The starting design was a 119-residue nanobody that had no dependable modelled position on its target, mouse WD repeat-containing protein 54 (Wdr54). All structures and changes in binding described here were predicted by computation, and none was confirmed by measurement.

Target sequence: MFRRERSIPLRSSAAALSNNLSVLQLPARDLTHFGVVHGPSAQLLSAAPEGVPLAQRQLHVKEGAGVSPPLITQVHWCVLPFRVLLVLTSHRGIQMYESDGSVMVYWHALDSGDASSVQAMFARGIAASVHFICVGTCSGRVLVFDIPAKGPNIVLSEELAGHQTPITDIATERAQGQDGVADMVTADDSGVLCVWRSGPEFTLLTRIPGFGVPCPSVQLWQGIVAAGYGNGQVRLYDASTGALHVQISAHARTISALDLAPEVGKLLSAAEDTFVHIWKLNRNPESGSIEVEHCHGECISDTQVCGARFCDPLGSSFAVTGYDLAEILRFGTV

Starting nanobody: EVQLLESGGGEVQPGGSLRLSCAASGFTFSSYDISWYRQAPGKQREWVSTIRSGGSTNYAESVKGRFTISRDNAKNTLYLQMSSLRAEDTAVYYCAAYSDYWSLSYDYWGQGTLVTVKP

Co-folded model of the target and the binder:
């Protein structure tokens, strides 16, 4: 069903980090932006259809007096109702840019520069929820930033407590949402999941306990929490009740990425076992049970997958990054 | 004000050739990357080829080896030489100009010129 297409060259290979591929589609421009992290740098690429590279830019961890290493954990385009911001998380803090990466509009430090500190700090996990940007931290707190429609007056408005280990990933509802309200899921290194609802204050709706395995990647779609775990399992939970409906031994090693094509309910899972799998999600109309069907498996020879994302809402193409691989691989349907 | 005006479309037999032109005005043509796109009836617009301001060229796999993009900066004109035409090349062809691939809001598009390859 899928076949390999033209790859996009990278200036530096992808770092061995979960969720190490971000995608922004600009269909009105027939362009796609890609973001990939290596050490202190994030490489941004703009590509034509069929993967032809047209432009590139690099972002760097902010210089400063801090003692934390200059290592980026994630880069992500946060699409808000009124603007798009590019967010970079690192061991030093949170950098927010205009969508093209050209101008930093906000900086939130996690490293105070105190040489007496005995523990490294970092941010990890980025999602947009309505007009908020939410960012995870190594303490398990989630920082909520209130984003104005224009200008640099960004405010840390709330901190969410629901986790006791480092945040691994954050995802917001991929289905068409209600006016001014969006659900969001957060995941941590112990495998705990929390489902939140946005509002004047974020409300905890559901807490799903861990089972001793990290959850590096998570997605939320039509009230389904899809979670990818360090033991290679994919689990599907009902977001409102926390009930486990589906448990799949999808991969032999740590899942490093999940993504979702929201118009068709396709889930992508990718792992350190060098495989990418595509699944179709449904609810049984009679019972309401969440069901899953395997659609496609792809072996990415010679590399651990670090990131994988659909390149369109219909799931007709996807892109893959791998550890020590100096290109973004692309796959599309015939 | 920016204008892009395509011309050179028409009917052709399979295996035939056509040369499309796109006349540009209202901007510094030599500073822009310029592309050809096409849209067949009932289908989404698709990218065909790009020539960058520095002269490098790229092509969609479906047209590689058959189409050649070029530009004449002195005449502010973009060209597409099409050869070995096939029925699936039937579409309205548009030119588009980009000064900044990172911008979210804008490109400039022409009105299109129709190419019909008779079966």
């Amino acid at each position: 069903m899928f076949r390999r297409e033209r790859s996009i060259p990278l200036r530096s290979s992808a770092a061995a980090l979960s969720n190490n591929l971000s995608v922004l589609q600009l269909p009105a421009r027939d362009l796609t932006h890609f973001g990939v992290v290596h050490g202190p740098s994030a490489q941004l690429l703009s590509a034509a259809p069929e993967g032809v590279p047209l432009a590139q830019r690099q972002l760097h961890v902010k210089e400063g007096a801090g003692v934390s290493p200059p290592l980026i954990t994630q880069v992500h385009w946060c699409v808000l109702p009124f603007r798009v911001l590019l967010v970079l998380t690192s061991h030093r803090g949170i950098q927010m840019y205009e969508s093209d990466g050209s101008v930093m509009v906000y900086w939130h430090a996690l490293d105070s520069g105190d040489a007496s500190s005995v523990q490294a700090m970092f941010a990890r996990g980025i999602a947009a929820s309505v007009h908020f940007i939410c960012v995870g931290t190594c303490s398990g707190r989630v920082l909520v930033f209130d984003i104005p429609a224009k200008g640099p007056n960004i405010v840390l408005s709330e901190e969410l407590a629901g986790h006791q280990t480092p945040i691994t990933d954050i995802a917001t509802e991929r289905a068409q949402g209600q006016d001014g309200v969006a659900d969001m899921v957060t995941a941590d290194d112990s495998g705990v999941l929390c489902v939140w609802r946005s509002g004047p204050e974020f409300t905890l709706l559901t807490r799903i306990p861990g089972f001793g395995v990290p959850c590096p990647s998570v997605q939320l779609w039509q009230g389904i929490v899809a979670a990818g775990y360090g033991n290679g399992q994919v689990r599907l939970y009902d977001a409102s009740t926390g009930a486990l409906h589906v448990q799949i031994s999808a991969h032999a090693r740590t899942i490093s990425a999940l993504d979702l094509a929201p118009e068709v309910g396709k889930l992508l899972s990718a792992a350190e076992d060098t495989f990418v799998h595509i699944w179709k999600l449904n609810r049984n109309p009679e019972s309401g049970s969440i069901e899953v069907e395997h659609c496609h498996g792809e072996c990415i020879s010679d590399t651990q997958v670090c990131g994988a994302r659909f390149c369109d809402p219909l799931g007709s193409s996807f892109a893959v990054t791998g550890y020590d691989l100096a290109e973004i691989l692309r796959f599309g349907t015939v | 004000e920016v204008q892009l005006l395509e011309s050179g479309g028409g009917e052709v037999q399979p295996g035939g050739s056509l040369r499309l032109s796109c006349a540009a005005s209202g901007f510094t043509f030599s500073s822009y990357d310029i592309s050809w796109y096409r849209q067949a009836p009932g289908k989404q617009r698709e990218w065909v080829s790009t020539i960058r301001s520095g002269g490098s060229t790229n092509y969609a796999e479906s047209v590689k080896g058959r189409f050649t993009i070029s530009r004449d900066n002195a005449k502010n004109t973009l060209y597409l030489q099409m050869s070995s035409l096939r029925a699936e090349d039937t579409a309205v062809y548009y030119c588009a100009a980009y000064s900044d691939y990172w911008s979210l809001s804008y490109d400039y598009w022409g009105q299109g010129t129709l190419v019909t390859v008779k079966p």

Residues are numbered sequentially along each chain, without an antibody numbering scheme. Each mutant was compared with the parent sequence, meaning the best design at that point.

## Mutant 1: S56R, A97R

Arginine replaced two small binder residues, S56 in CDR2 and A97 in CDR3, neither of which had an identifiable partner on the target. Predicted binding under these edits was as poor as before. The long, positively charged side chains did not settle the nanobody in place, and neither was kept.

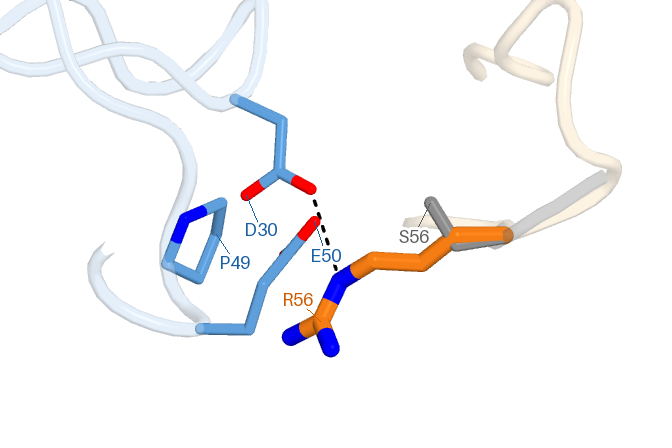
S56R is shown with the old binder laid onto the new pose, the old side chain in gray, the new one in orange, and target D30, P49 and E50 in blue. Here and below, any dashes link polar atoms that lie close in one sampled model; some don't hold up in repeat predictions, and the text doesn't count them.

## Mutant 2: S103I

The binder's S103, a CDR3 residue with no assignable contacts, became a branched, hydrophobic isoleucine. The computed result was parity with the poorly performing parent sequence. The position on the target remained uncertain, so there was no evidence of new packing, and serine stayed.

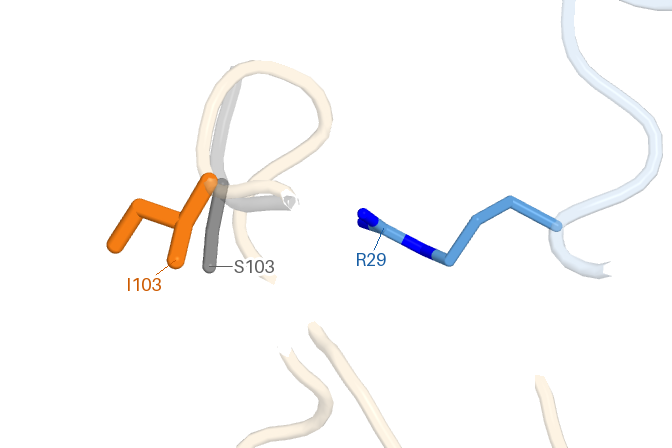
The binder edit S103I is shown with target R29.

## Mutant 3: S56R

Here S56R was made alone, adding a positive charge to the still unplaced CDR2. Modelled binding held at the same poor level, and the edit was dropped. No reliable arrangement emerged, which suggested that A97R had not been masking a benefit in mutant 1.

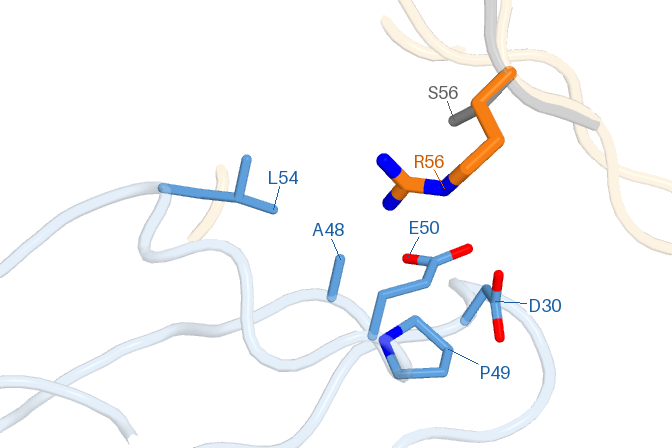
S56R is shown with target D30, A48, P49, E50 and L54, with the old binder laid onto the new pose.

## Mutant 4: S56R, A97R, Y98D

The two arginine edits were combined with Y98D, which exchanged an aromatic ring in CDR3 for a short acid. None of the original residues had a known contact. Predicted binding under this combination remained equally poor. With no trustworthy interface, the individual edits could not be interpreted, and all were discarded.

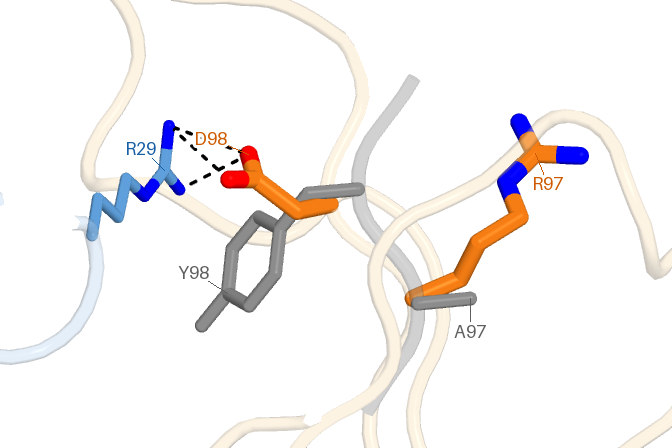
Y98D and A97R are shown with target R29, with the old binder superimposed on the new pose.

## Mutant 5: S56R, S99P

S56R was paired with a proline in place of S99, another CDR3 serine without a defined partner. The calculation returned a tie with the parent sequence, which was retained. Proline restricts the backbone and can stiffen a loop, but this pair of edits left the binding position unresolved.

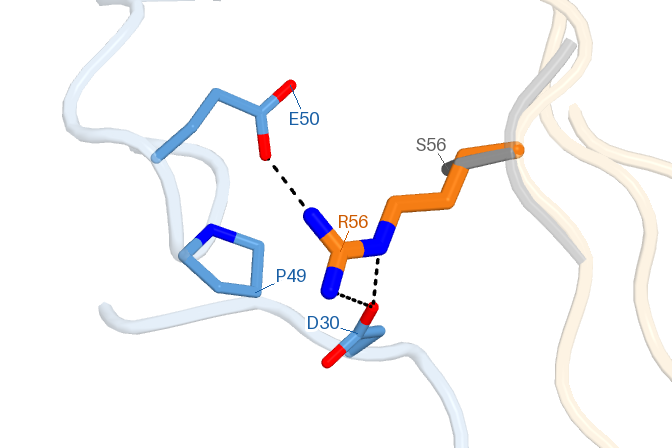
S56R is shown with target D30, P49 and E50, with the old binder overlaid on the new pose.

## Mutant 6: S56Y

The binder's S56, still without assignable contacts, became tyrosine, which carries its hydroxyl on a large aromatic ring. Expected binding stayed just as poor, and the placement was still unreliable. This mutant nevertheless became the parent sequence, so S56Y was carried forward without an evident gain.

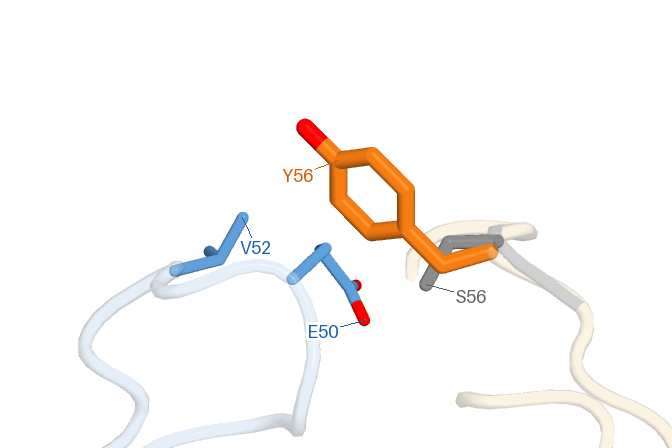
S56Y is shown with target E50 and V52, with the old binder laid onto the new pose.

## Mutant 7: Y32N, A97R, Y108H

Two binder tyrosines, Y32 in CDR1 and Y108 in CDR3, became smaller polar residues, while A97 became arginine. The parent sequence offered no reliable contacts for any of them. Predicted binding under these edits was roughly unchanged. None of the new residues engaged the target consistently, and the mutant was set aside.

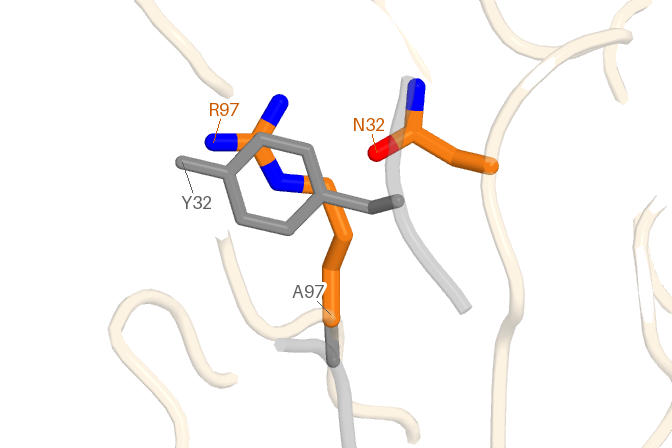
Y32N and A97R are shown, with no target residue near enough to draw.

## Mutant 8: Y32N, A97K, S99P, Y108H

Y32N and Y108H returned, now with lysine at 97 and proline at 99 in CDR3. The old residues again had no defined partners. The computed result was a gain over the parent sequence, and all four edits were carried forward.

The nanobody now had a discernible position, in which framework Y37 hydrogen-bonded to the backbone of target A28 and framework W47 rested against target A28 and D30. Yet P99 only grazed target R29, and N32, K97 and H108 made no lasting contact. The benefit was therefore probably indirect, perhaps through loop shape. Only K97 and P99 distinguished this mutant from mutant 7, but no single edit could be credited.

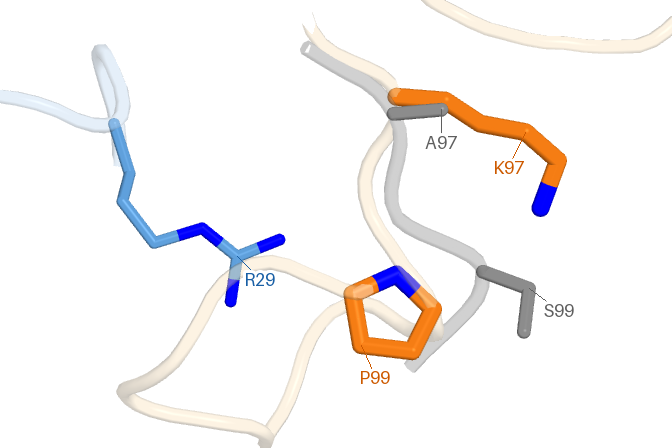
The binder edits S99P and A97K are shown with target R29.

## Mutant 9: T50H, P99S

The binder's T50 in CDR2, which lightly touched target D30, became histidine, and P99, which brushed target R29, reverted to serine. Modelled binding held about steady, and the parent sequence stayed.

H50 lay against target D30, and binder Y56 gained both packing and a hydrogen bond there, while S99 had no persistent contact. Meanwhile, binder Y37 lost its hydrogen bond to target A28, and W47 lost its packing against A28 and D30. Gains in CDR2 plausibly offset losses in the framework.

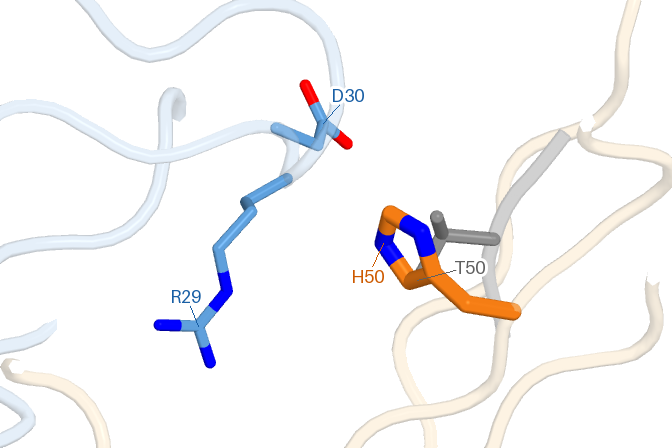
The binder edit T50H is shown with target R29 and D30.

## Mutant 10: D33E, Y106M

The binder's D33 in CDR1, which had no stable contact, was lengthened to glutamate. Y106 in CDR3, in marginal contact with target A28, became methionine. Predicted binding under these edits was greatly improved, and the mutant became the parent sequence.

E33 formed a salt bridge with R29, in a helical segment of the target, whereas M106 made no regular contact. CDR2 contacts shifted too: binder R52 gave up a salt bridge with target D30 and packed against L31, while binder Y56 gained a hydrogen bond to D30. The framework lost the Y37 bond to target A28 and the W47 packing against target D30.

Glutamate has the same charge as aspartate but one more methylene group, and that reach probably brought the acid to the target arginine. Because the edits came together, a contribution from Y106M could not be excluded.

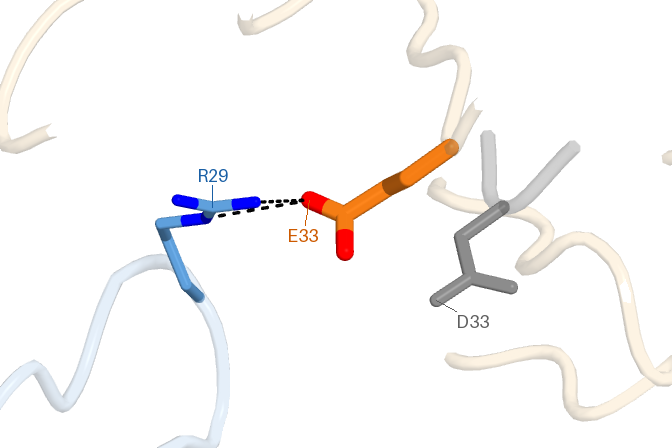
The binder edit D33E is shown with target R29.

## Mutant 11: Y56H

The binder's Y56, which hydrogen-bonded to target D30 and leaned on the target loop residue E50, became histidine. The predicted result was near parity with the parent sequence, and tyrosine was retained.

H56 still packed against E50, but the bond to D30 disappeared, as did the contact of binder R52 with target L31. A smaller ring apparently sufficed here, suggesting that the hydrogen bond added little.

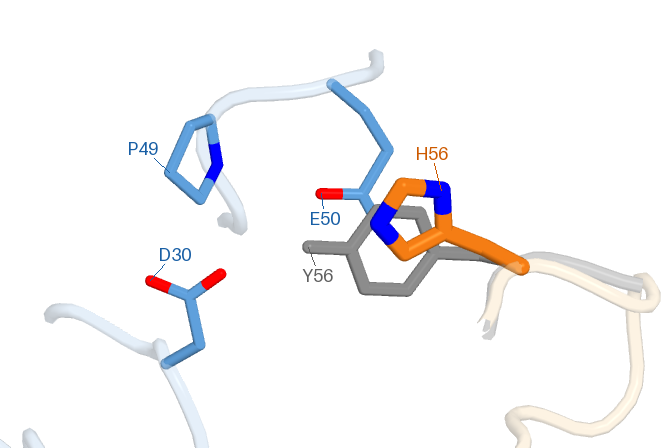
The binder edit Y56H is shown with target D30, P49 and E50.

## Mutant 12: K97R, P99S, S105E

Three CDR3 edits swapped one basic residue for another, removed the proline and added an acid. In this parent sequence, none of the old residues touched the target consistently. Computed binding stayed about level, and the edits were not adopted.

The replacements were equally disengaged, which probably explained the tolerance. Although K97 and P99 had arrived with a predicted gain, neither seemed specifically required in this background.

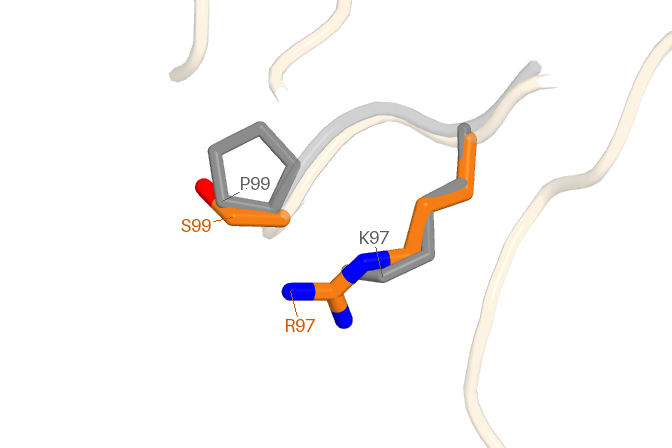
K97R and P99S are shown, with no target residue close enough to include.

## Mutant 13: N32Y, T50H

The binder's N32 in CDR1 reverted to tyrosine, and T50 in CDR2 became histidine. Neither had a regular target partner in the parent sequence. Predicted binding under these edits was essentially preserved, and neither was carried forward.

Y32 made no sustained contact. H50 packed against target R29, but binder Y56 lost its hydrogen bond to target D30. As in mutant 9, the larger side chain at 50 appeared to rearrange contacts without a net benefit.

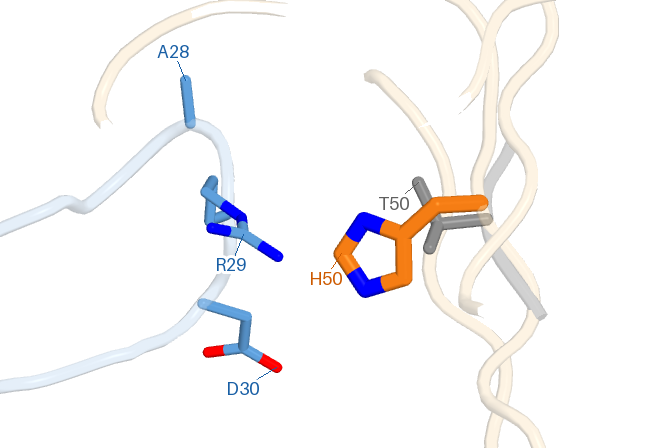
The binder edit T50H is shown with target A28, R29 and D30.

## Mutant 14: T50H, H108V

T50H was combined with a hydrophobic valine in place of H108 in CDR3. Neither old residue had a steady hold on the target. The modelled result was again approximate parity, leaving the parent sequence in place.

H50 only skimmed target R29 and D30, and V108 found no stable partner. Binder R52 gained a salt bridge with target D30 and packing against A48, and binder Y101 gained a backbone hydrogen bond to target S46. The bond from Y56 to D30 was lost once more. The added contacts brought no clear predicted gain, for reasons the contacts alone did not reveal.

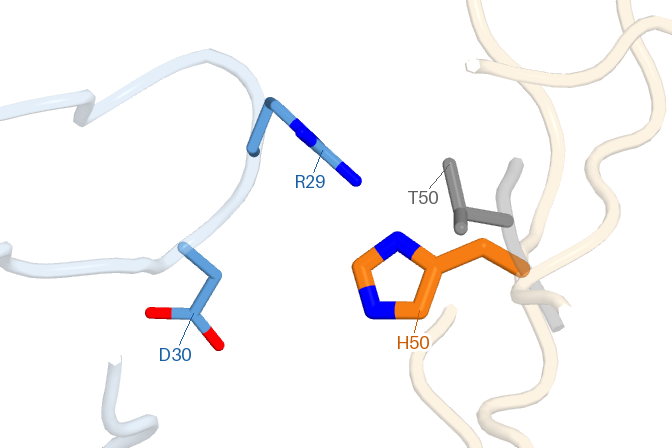
The binder edit T50H is shown alongside target R29 and D30.

## Mutant 15: R52Y, W102H

The binder's R52 in CDR2 became tyrosine, and W102 in CDR3 became histidine. R52 had hydrogen-bonded to the backbone of target R29 and D30, packed against L31 and formed a salt bridge with E50. W102 had made a backbone hydrogen bond to target H33 and covered the target's strand residues H33, L44, L45, S46, A55, Q56 and R57, along with its loop residue D100.

Predicted binding deteriorated sharply relative to the parent sequence, and the edits were rejected. The nanobody could no longer be placed reliably. Tyrosine lacks the charge needed for the salt bridge, and histidine offers much less nonpolar surface than tryptophan. Either loss, or both, could have been responsible.

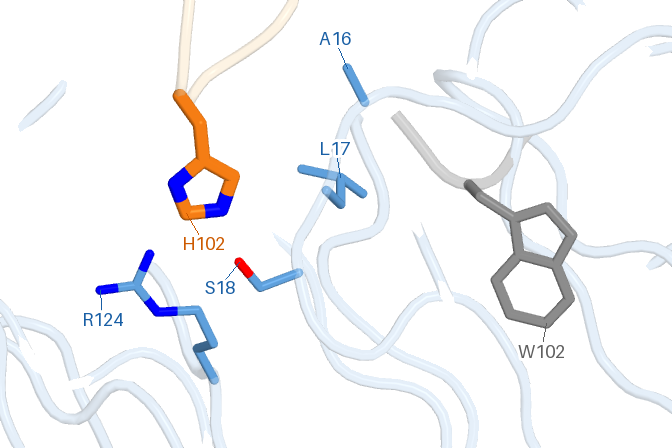
W102H is shown with target A16, L17, S18 and R124, with the old binder laid onto the new pose.

## The resulting design

The best design overall was mutant 10, which carried Y32N, D33E, S56Y, A97K, S99P, Y106M and Y108H. Its predicted binding was far better than that of the start, although its interface was modelled with only moderate confidence.

Final nanobody: EVQLLESGGGEVQPGGSLRLSCAASGFTFSSNEISWYRQAPGKQREWVSTIRSGGYTNYAESVKGRFTISRDNAKNTLYLQMSSLRAEDTAVYYCAKYPDYWSLSMDHWGQGTLVTVKP

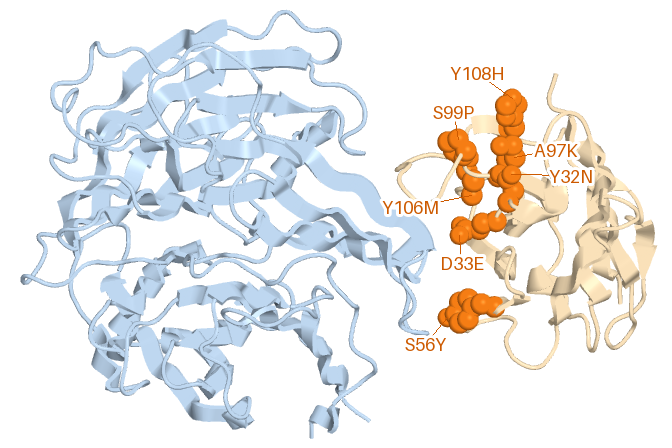
The whole final complex is shown with the target in pale blue, the binder in pale orange, and side chains that differ from the start as orange spheres.

## What the predictions favored

The predictions favored a binder that met target R29, D30 and E50 with complementary charges and hydrogen bonds. This meant an acid at binder position 33 long enough to reach R29, and an arginine at 52 to pair with E50 and grip the target backbone. A ring at 56 lay against E50, with tyrosine and histidine serving about equally. CDR3 also held target R29, through packing by Y98 and backbone hydrogen bonds from binder D100, Y101 and S103.

They also favored large aromatic or nonpolar CDR3 side chains against the target's strands. W102 made the broadest contact, Y101 met target L54, and L104 lay against target L26, V84 and S99. Binder D100 sat near the target's own D100, a possible repulsion that no edit tested.

The alternatives tried at binder positions 32, 50, 97, 99, 105 and 108 made little predicted difference once the interface was established. The change to avoid was giving up the charge of R52 and the broad ring of W102 together, and since their roles were never separated, the predictions favored keeping both.